Fitting a nanobody to a Psychrobacter methyltransferase

An arginine sits in a loop just past the end of a helix in the methylated-DNA--protein-cysteine methyltransferase of Psychrobacter, a DNA repair protein. That arginine and the neighboring helix were part of the site for a 116-residue nanobody, which was mutated one position at a time. All structures and outcomes here were computed rather than measured, so every effect on binding is a prediction.

Target sequence: MIVTKVALSDITNDNPPLSSDAALVLASHTVGGTAKLIWCNWLAADECWQDKIKLKALAKHYKLDEPLDSSGLKFVPLEQLDANDSEQQLLLTAVAQMQEYLQGRRQDFDLPLDVSLGTPFQQQVWQALLDINHGETISYKTLAECVNNPKGYRAVANANGKNPLSIIIPCHRVIASDGKLGGYTGGLDKKEHLLALECIKVNP

Starting nanobody: QLQLVESGGGLVQAGGSLRLSCTASGSATLMGWFRQGPGKEREFVAVILTGGGLTYYVDSVKGRFTISRDNAKNTLYLQMNSLKSEDTAVYYCAAIATNSATDWYWGKGTRVTVSS

The predicted pose of the binder on its target:
């Protein structure tokens, strides 16, 4: 398992950044002999990447040994990623696609994902999110209907908020039925930025 | 099919310089150089992210090699300075196409020989 951190200032050269300290944490892991992206989430300036990855849950699910510094888990700074290693090469590709997306040159991600950490219901919700096109939104009500749980708005909103792959699985494209922004685990400023990047207007 | 054509390889004295070029037939998310020395496995040398020009190097070439790209010509370069005998290898241009996640497309390679 390889973990890296990317400052948005490093990948948004010509676009206005959200803030100078906005960052993403990404992780890759080999699942069934193939490198998969398993984590992508926002990191605030005062946060440690270890807290954002939910290391206990990942360690248990992927059967990593304790202490994690002696397991197959390694942090590699963005500038030290090695394209010889399949997990690190996947992170380079993910960063490159994220850069294209944040610059408005990519609408869809072509990345191998593993979301098996989630419950079957969570995975069903996250699969439904992947069907929401760039520049489009659905309501929490519509998402609940898509997963055959039409009265389960709270459960769907909870699963949406536990998305392990922010941006790549587009949970930011789910808004309230009245067109208001709703919640976002990374902070509403990030959700507003992503929707604006996709030319989506929301009600105040 | 993304096509990659390398040029610029040759024989050079230790401490000398060479510039490798690679022309691509299509769009790529990543482009880079790999090399295979005698009796060795192919190794990463340098990669550039085509969107913002972020660059990554293997430690053995940092400060000596510079990867760059001309977007208008869709051409990748490797400027190799202060060459050492251990830099002797076949150098391969490589790319990840915009519609792929992990599959490298490879050029045929260009030979670099560094004599002492």
């Amino acid at each position: 398992m390889i973990v890296t951190k990317v400052a948005l200032s490093d990948i948004t050269n010509d676009n206005p950044p959200l803030s100078s300290d906005a960052a993403l944490v990404l992780a890759s892991h080999t699942v069934g002999g193939t490198a998969k992206l398993i984590w992508c989430n926002w990191l605030a300036a005062d946060e440690c990447w270890q807290d954002k990855i939910k290391l206990k849950a990942l360690a248990k699910h992927y059967k990593l040994d304790e202490p994690l510094d002696s397991s197959g888990l390694k942090f590699v700074p963005l500038e030290q990623l090695d394209a010889n290693d399949s997990e690190q090469q996947l992170l380079l590709t993910a960063v490159a696609q994220m850069q294209e997306y944040l610059q408005g040159r990519r609408q869809d991600f072509d990345l191998p994902l593993d979301v098996s950490l989630g419950t079957p219901f969570q995975q069903q919700v996250w699969q439904a999110l992947l069907d929401i096109n760039h520049g489009e939104t659905i309501s929490y009500k519509t998402l609940a209907e898509c997963v055959n749980n039409p009265k389960g708005y709270r459960a769907v909103a909870n699963a949406n908020g536990k998305n392990p792959l922010s941006i790549i699985i587009p949970c930011h494209r789910v808004i309230a039925s009245d067109g208001k922004l709703g919640g976002y685990t990374g902070g509403l400023d990030k959700k507003e930025h992503l929707l604006a990047l996709e030319c989506i207007k929301v009600n105040p | 099919q993304l096509q990659l054509v390398e040029s610029g390889g040759g024989l050079v004295q230790a401490g000398g310089s060479l510039r490798l070029s690679c022309t691509a037939s299509g769009s790529a998310t990543l482009m880079g150089w790999f090399r295979q020395g005698p009796g060795k496995e192919r190794e990463f040398v340098a990669v550039i992210l085509t969107g913002g020009g972020l660059t990554y190097y293997v430690d053995s070439v940092k400060g000596r090699f510079t990867i760059s790209r001309d977007n208008a010509k869709n051409t990748l370069y490797l400027q190799m300075n202060s060459l050492k005998s251990e830099d002797t290898a076949v150098y391969y241009c490589a790319a990840i196409a915009t519609n792929s996640a992990t599959d490298w497309y490879w050029g045929k390679g260009t030979r670099v020989t560094v004599s002492s």

Numbering runs sequentially along each chain and follows no antibody scheme. At the start, the binder's Thr29 and Thr98 hydrogen-bonded to that arginine, Arg106, while its Leu30, Leu49, Ile96 and Trp104 lay along the helix. Each mutation was made on the best design so far, the baseline, and compared with it.

In round 1, Leu49Phe was worth a look, because it sharply impaired predicted binding. The leucine, in the binder's second variable loop (CDR2), had rested on the target's Val95 and Ala96. With phenylalanine the model found no reliable binding arrangement, perhaps because the rigid ring did not fit in this setting.

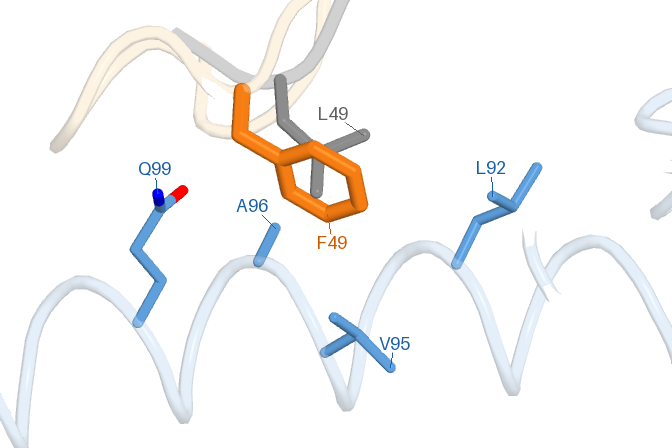
Leu49Phe, with the old side chain gray, the new one orange, and target residues Leu92, Val95, Ala96 and Gln99 blue. In every panel, a dashed line is a polar contact in that particular model; only those that persist from model to model count as bonds in the text.

Following Thr29Trp in round 2, the modeled complex was far less stable. This CDR1 threonine had touched the target's Ala96 as well as bonding to Arg106. Tryptophan, much larger and lacking the hydroxyl, left the binder's placement uncertain.

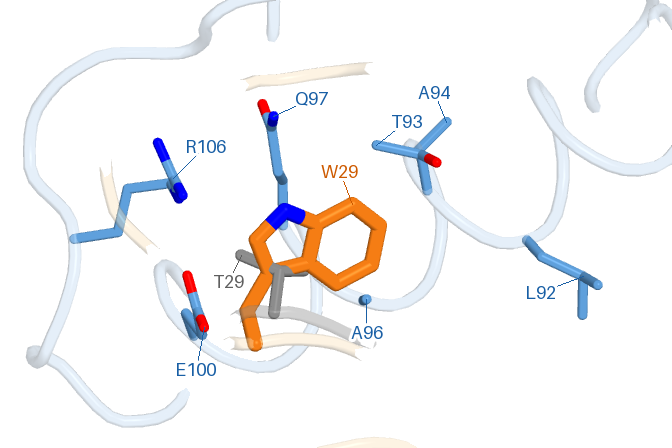
Thr29Trp laid onto the earlier pose, near target Ala96, Glu100 and Arg106.

Under Thr55Ala in round 3, predicted affinity moved upward, and the variant became the baseline. Neither residue made steady contact with the target. Elsewhere, the binder's Leu49 reached target Gln99, its Gly51 formed a backbone hydrogen bond to Gln103, and its Leu54 met Asp10, while its Leu30 eased off Leu92. The smaller side chain may have let CDR2 settle differently.

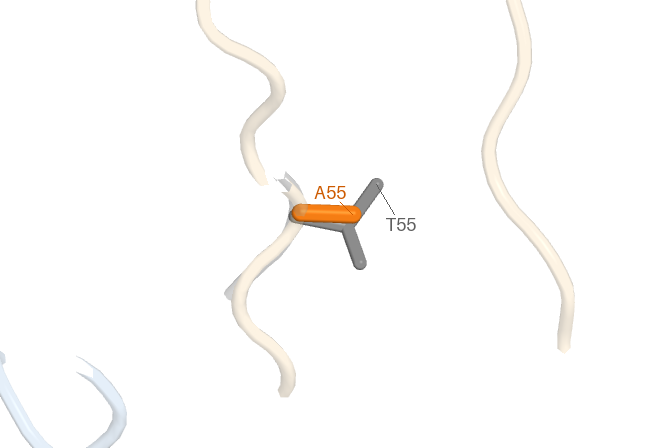
Thr55Ala, with no target residue close enough to draw.

Under Ile96Thr in round 4, expected affinity went down steeply. The isoleucine, in CDR3, only grazed the target's Gln89 and Thr93, yet the smaller, more polar threonine gave no dependable complex. Such light contacts do not explain the loss.

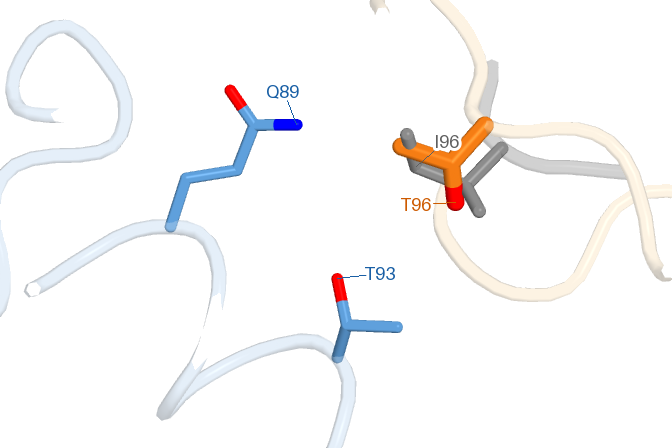
Ile96Thr beside target Gln89 and Thr93.

In round 5, Gly51Leu merited a look, because it improved predicted binding. Glycine's backbone bond to target Gln103 gave way to packing against Gln99, Glu100, Gln103 and Arg105 around the end of the helix. These polar residues have hydrocarbon stems, which probably offered leucine a surface to lean on. The mutation joined Ala55 in the baseline.

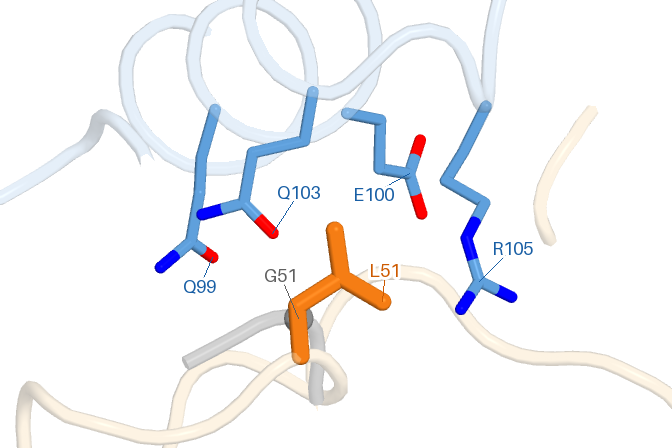
Gly51Leu among target Gln99, Glu100, Gln103 and Arg105.

Following Trp104Gln in round 6, the computed complex was much less stable. The tryptophan, late in CDR3, had lain against target Gln89. The glutamine variant could not be placed with confidence, suggesting that the broad ring supported either the interface or the loop itself.

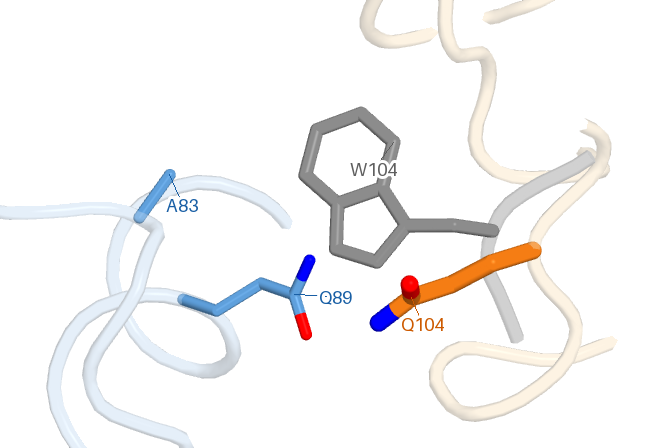
Trp104Gln near target Ala83 and Gln89.

Under Leu30Asp in round 7, predicted affinity moved far downward. The leucine had only brushed the target's Leu92 and Thr93, but aspartate yielded no clear binding mode. Shielding a charge from water beside a hydrophobic residue is costly, which may be the reason.

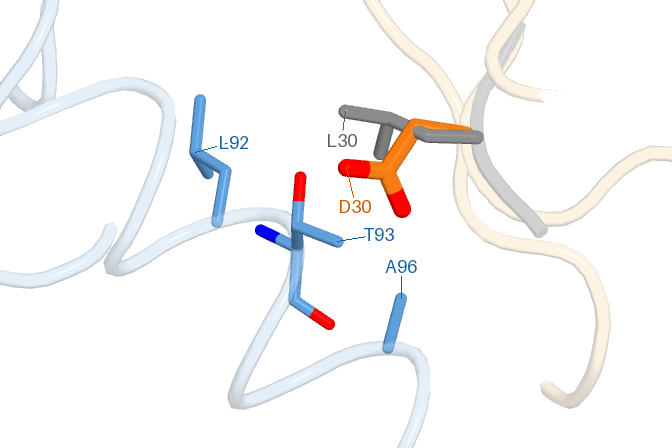
Leu30Asp laid onto the earlier pose, near target Leu92, Thr93 and Ala96.

With Thr29Tyr in round 8, modeled affinity fell sharply. By now the threonine nestled against target Ala96, Gln97 and Glu100, and hydrogen-bonded to Glu100 and Arg106. Tyrosine produced no convincing complex, plausibly because its hydroxyl sits at the far end of a bulky ring.

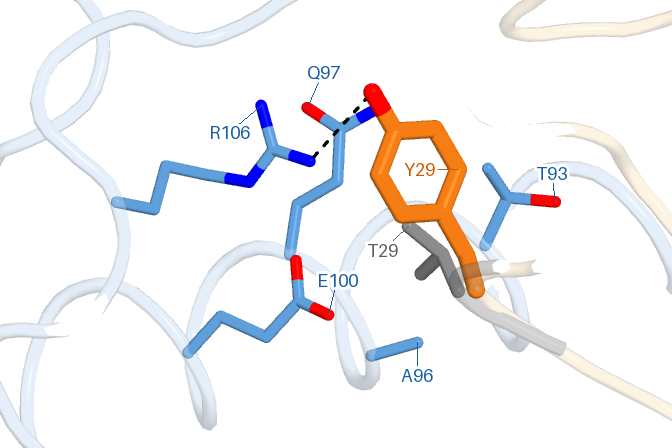
Thr29Tyr facing target Ala96, Gln97, Glu100 and Arg106.

In round 9, Leu49Phe was worth a second look, because this time it improved predicted binding and entered the baseline. The ring kept leucine's contacts with target Val95 and Ala96 and added Leu92, covering more of the helix's hydrophobic face. The binder's Arg42 gained a hydrogen bond to Asn84, its Phe44 met Asp82, and its Leu51 took over from Gly52 in making a backbone bond to Gln99. Only Ala55 and Leu51 distinguished this variant from that of round 1, so the ring's value apparently depended on its neighbors.

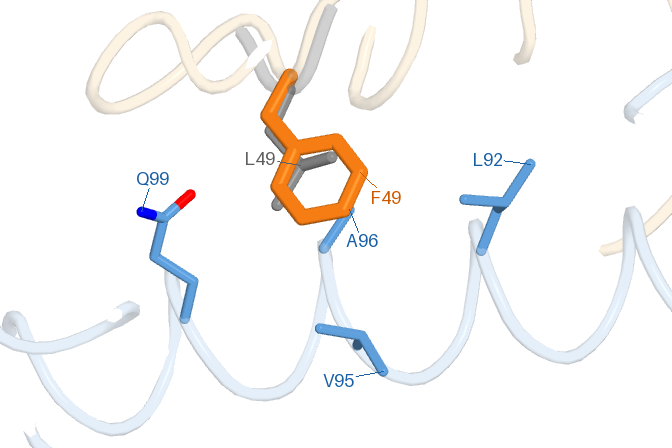
Leu49Phe against target Leu92, Val95, Ala96 and Gln99.

Following Thr29Arg in round 10, the complex was predicted to be far less stable. Threonine had bonded to both Glu100 and Arg106 on the target, whereas arginine found no settled fit. Its charge might have suited the glutamate, but its length and the nearby positive Arg106 probably counted against it.

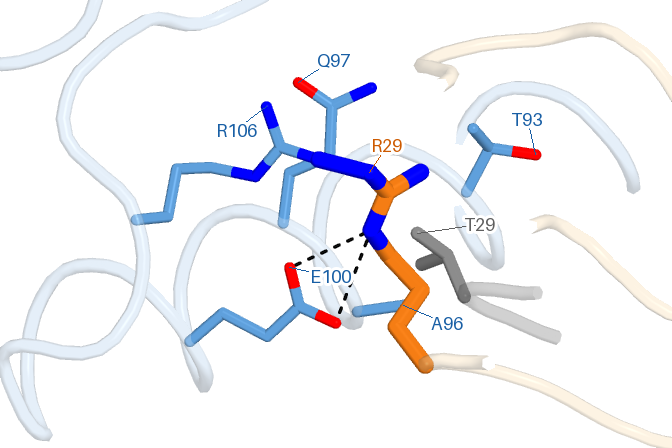
Thr29Arg near target Ala96, Glu100 and Arg106.

Under Ile96Leu in round 11, computed affinity dropped a long way. Isoleucine still only skimmed target Gln89 and Thr93, yet its isomer left the docking uncertain. Since size and hydrophobicity hardly changed, shape may matter here, perhaps for holding CDR3 in position.

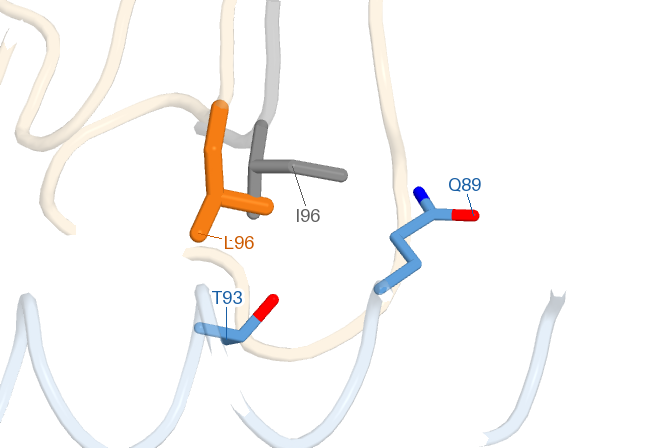
Ile96Leu beside target Gln89 and Thr93.

Under Thr29Trp, repeated in round 12, predicted affinity again went far down. Threonine's packing on target Ala96 and Glu100 and its hydrogen bonds gave way to an unresolved interface. The CDR2 changes had seemingly made no room for a ring here.

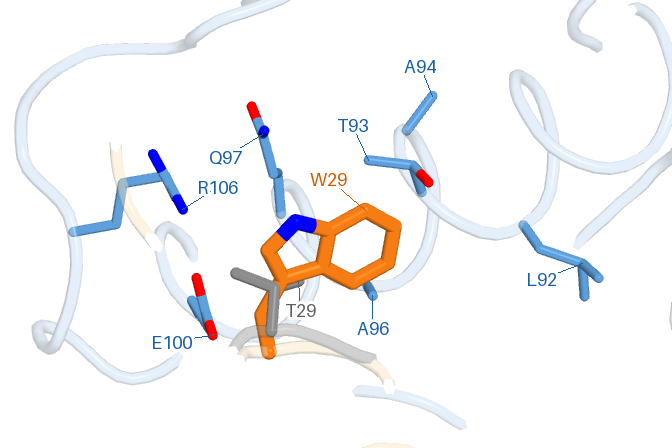
Thr29Trp overlaid on the earlier pose, with target Ala96, Glu100 and Arg106.

In round 13, the reversal Leu51Gly deserved a look, because it severely impaired predicted binding. Without leucine's packing on target Gln99, Glu100, Gln103 and Arg105, no reliable complex emerged. Glycine had been acceptable alongside the binder's Leu49, but both variants pairing it with Phe49 fared badly, suggesting that the ring needed Leu51.

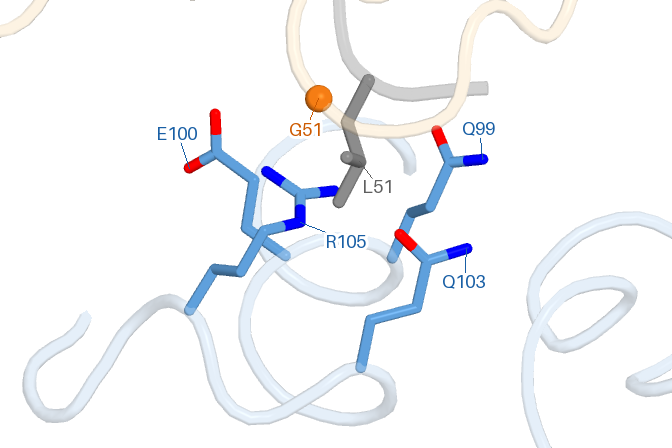
Leu51Gly among target Gln99, Glu100, Gln103 and Arg105.

Following Thr29Val in round 14, the modeled complex was about equally stable, and the baseline kept threonine. Valine, similar in shape but without a hydroxyl, retained only the contact with target Ala96. The binder's Arg42 also lost its bond to Asn84, and its Ala101 lost touch with Leu111. That this cost so little suggests compact shape mattered more at position 29 than hydrogen bonding.

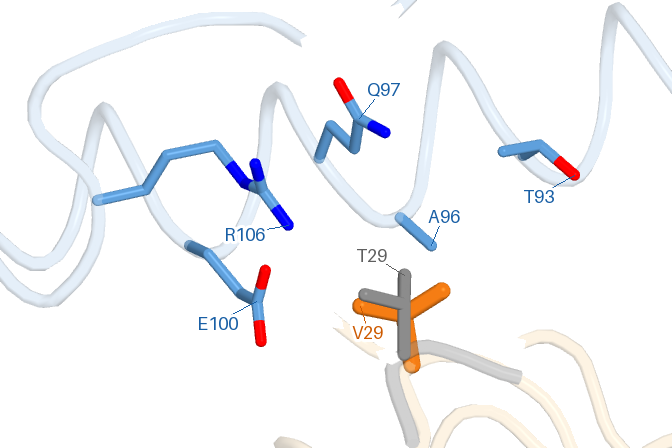
Thr29Val facing target Ala96, Glu100 and Arg106.

Under Leu54Arg in round 15, expected affinity moved sharply downward. This CDR2 leucine had sat at the fringe of target Asp10, Ile11 and Gln99. Arginine gave no trustworthy arrangement despite the nearby acid, and the contacts leave the reason open.

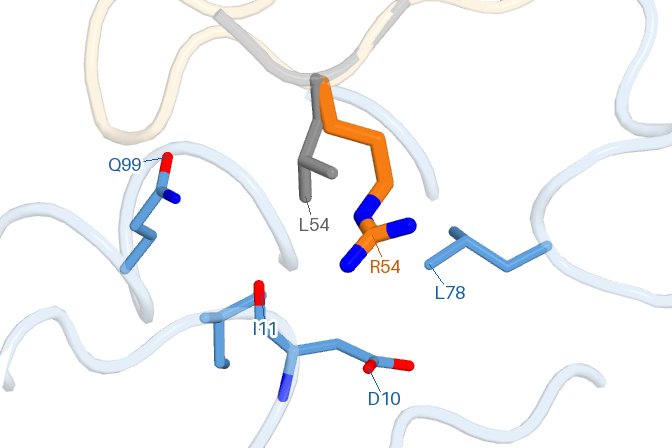
Leu54Arg laid onto the earlier pose, near target Asp10, Ile11, Leu78 and Gln99.

With Thr98Lys in round 16, predicted affinity went down, plainly but not drastically. The backbone bond from this CDR3 position to target Arg106 survived, though the binder's Arg42 lost its bond to Asn84. A positive charge near the target's Arg105 and Arg106 may have been unwelcome.

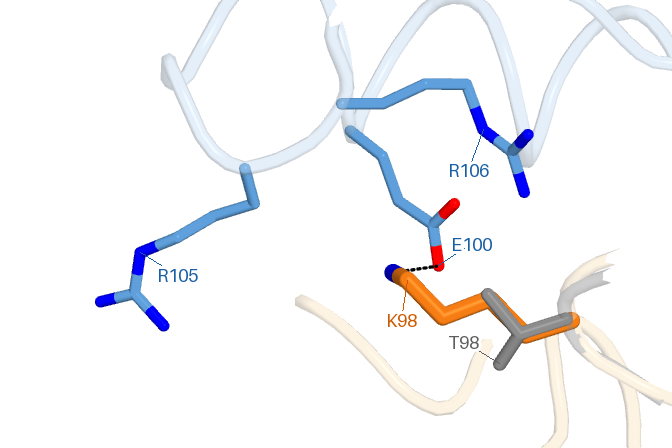
Thr98Lys near target Glu100, Arg105 and Arg106.

In round 17, Leu51Arg was worth a look, because it greatly weakened predicted binding. Leucine had covered the end of the helix and made a backbone bond to target Gln99, while arginine left the binder without a clear position. This fits a preference for nonpolar packing, with repulsion from target Arg105 a possible further cost.

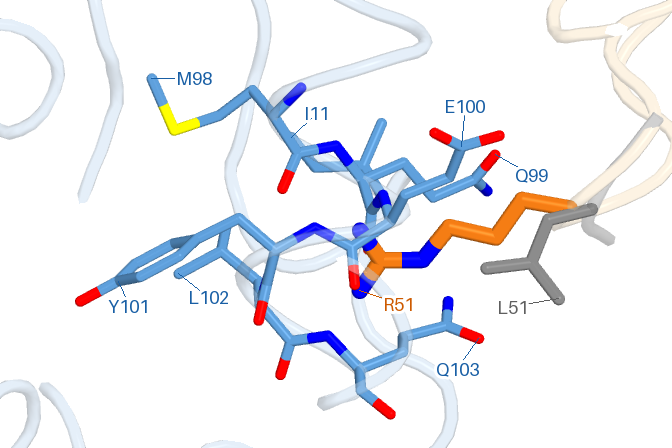
Leu51Arg overlaid on the earlier pose, near target Gln99, Glu100 and Gln103.

Following Ile96Ser in round 18, the computed complex was far less stable. Isoleucine's glancing contacts with target Gln89 and Thr93 gave way to no definite fit. With threonine and leucine also faring poorly, a structural role for isoleucine seems likely, though the contacts cannot establish it.

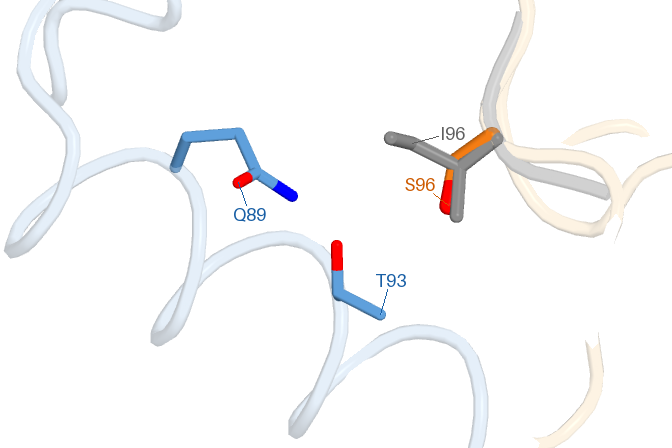
Ile96Ser laid onto the earlier pose, beside target Gln89 and Thr93.

The best design overall came from round 9. It carried Leu49Phe, Gly51Leu and Thr55Ala, had a confidently modeled interface, and was predicted to bind far better than the start.

Final nanobody: QLQLVESGGGLVQAGGSLRLSCTASGSATLMGWFRQGPGKEREFVAVIFTLGGLAYYVDSVKGRFTISRDNAKNTLYLQMNSLKSEDTAVYYCAAIATNSATDWYWGKGTRVTVSS

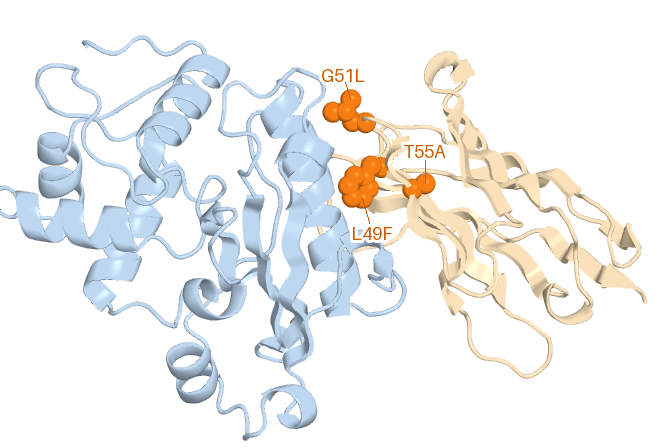
The whole final complex, with the target pale blue, the binder pale orange, and side chains that differ from the start as orange spheres.

For this target, the predictions favor a binder that covers the helix with well-fitted nonpolar side chains. Phe49 lies on the target's Leu92, Val95 and Ala96, provided Leu51 packs near Gln99 and Gln103, and a small alanine at binder position 55 seems to help indirectly. The binder also does best with a compact threonine or valine at 29, isoleucine at 96 and tryptophan at 104.

Around that core, the binder's Thr98 bonds to target Arg106, and its Phe34, Arg42 and Phe44 meet the loop from Asp82 to Asn84. Its Tyr56 rests on Leu78, Glu79 and Leu92, and its Ala101 and Thr102 touch Pro112. Of these outer positions, only 98 was varied. The predictions argue against bulk at binder position 29, aspartate at 30, positive charge at 51, 54 or 98, and assuming that a residue with little target contact is free to change.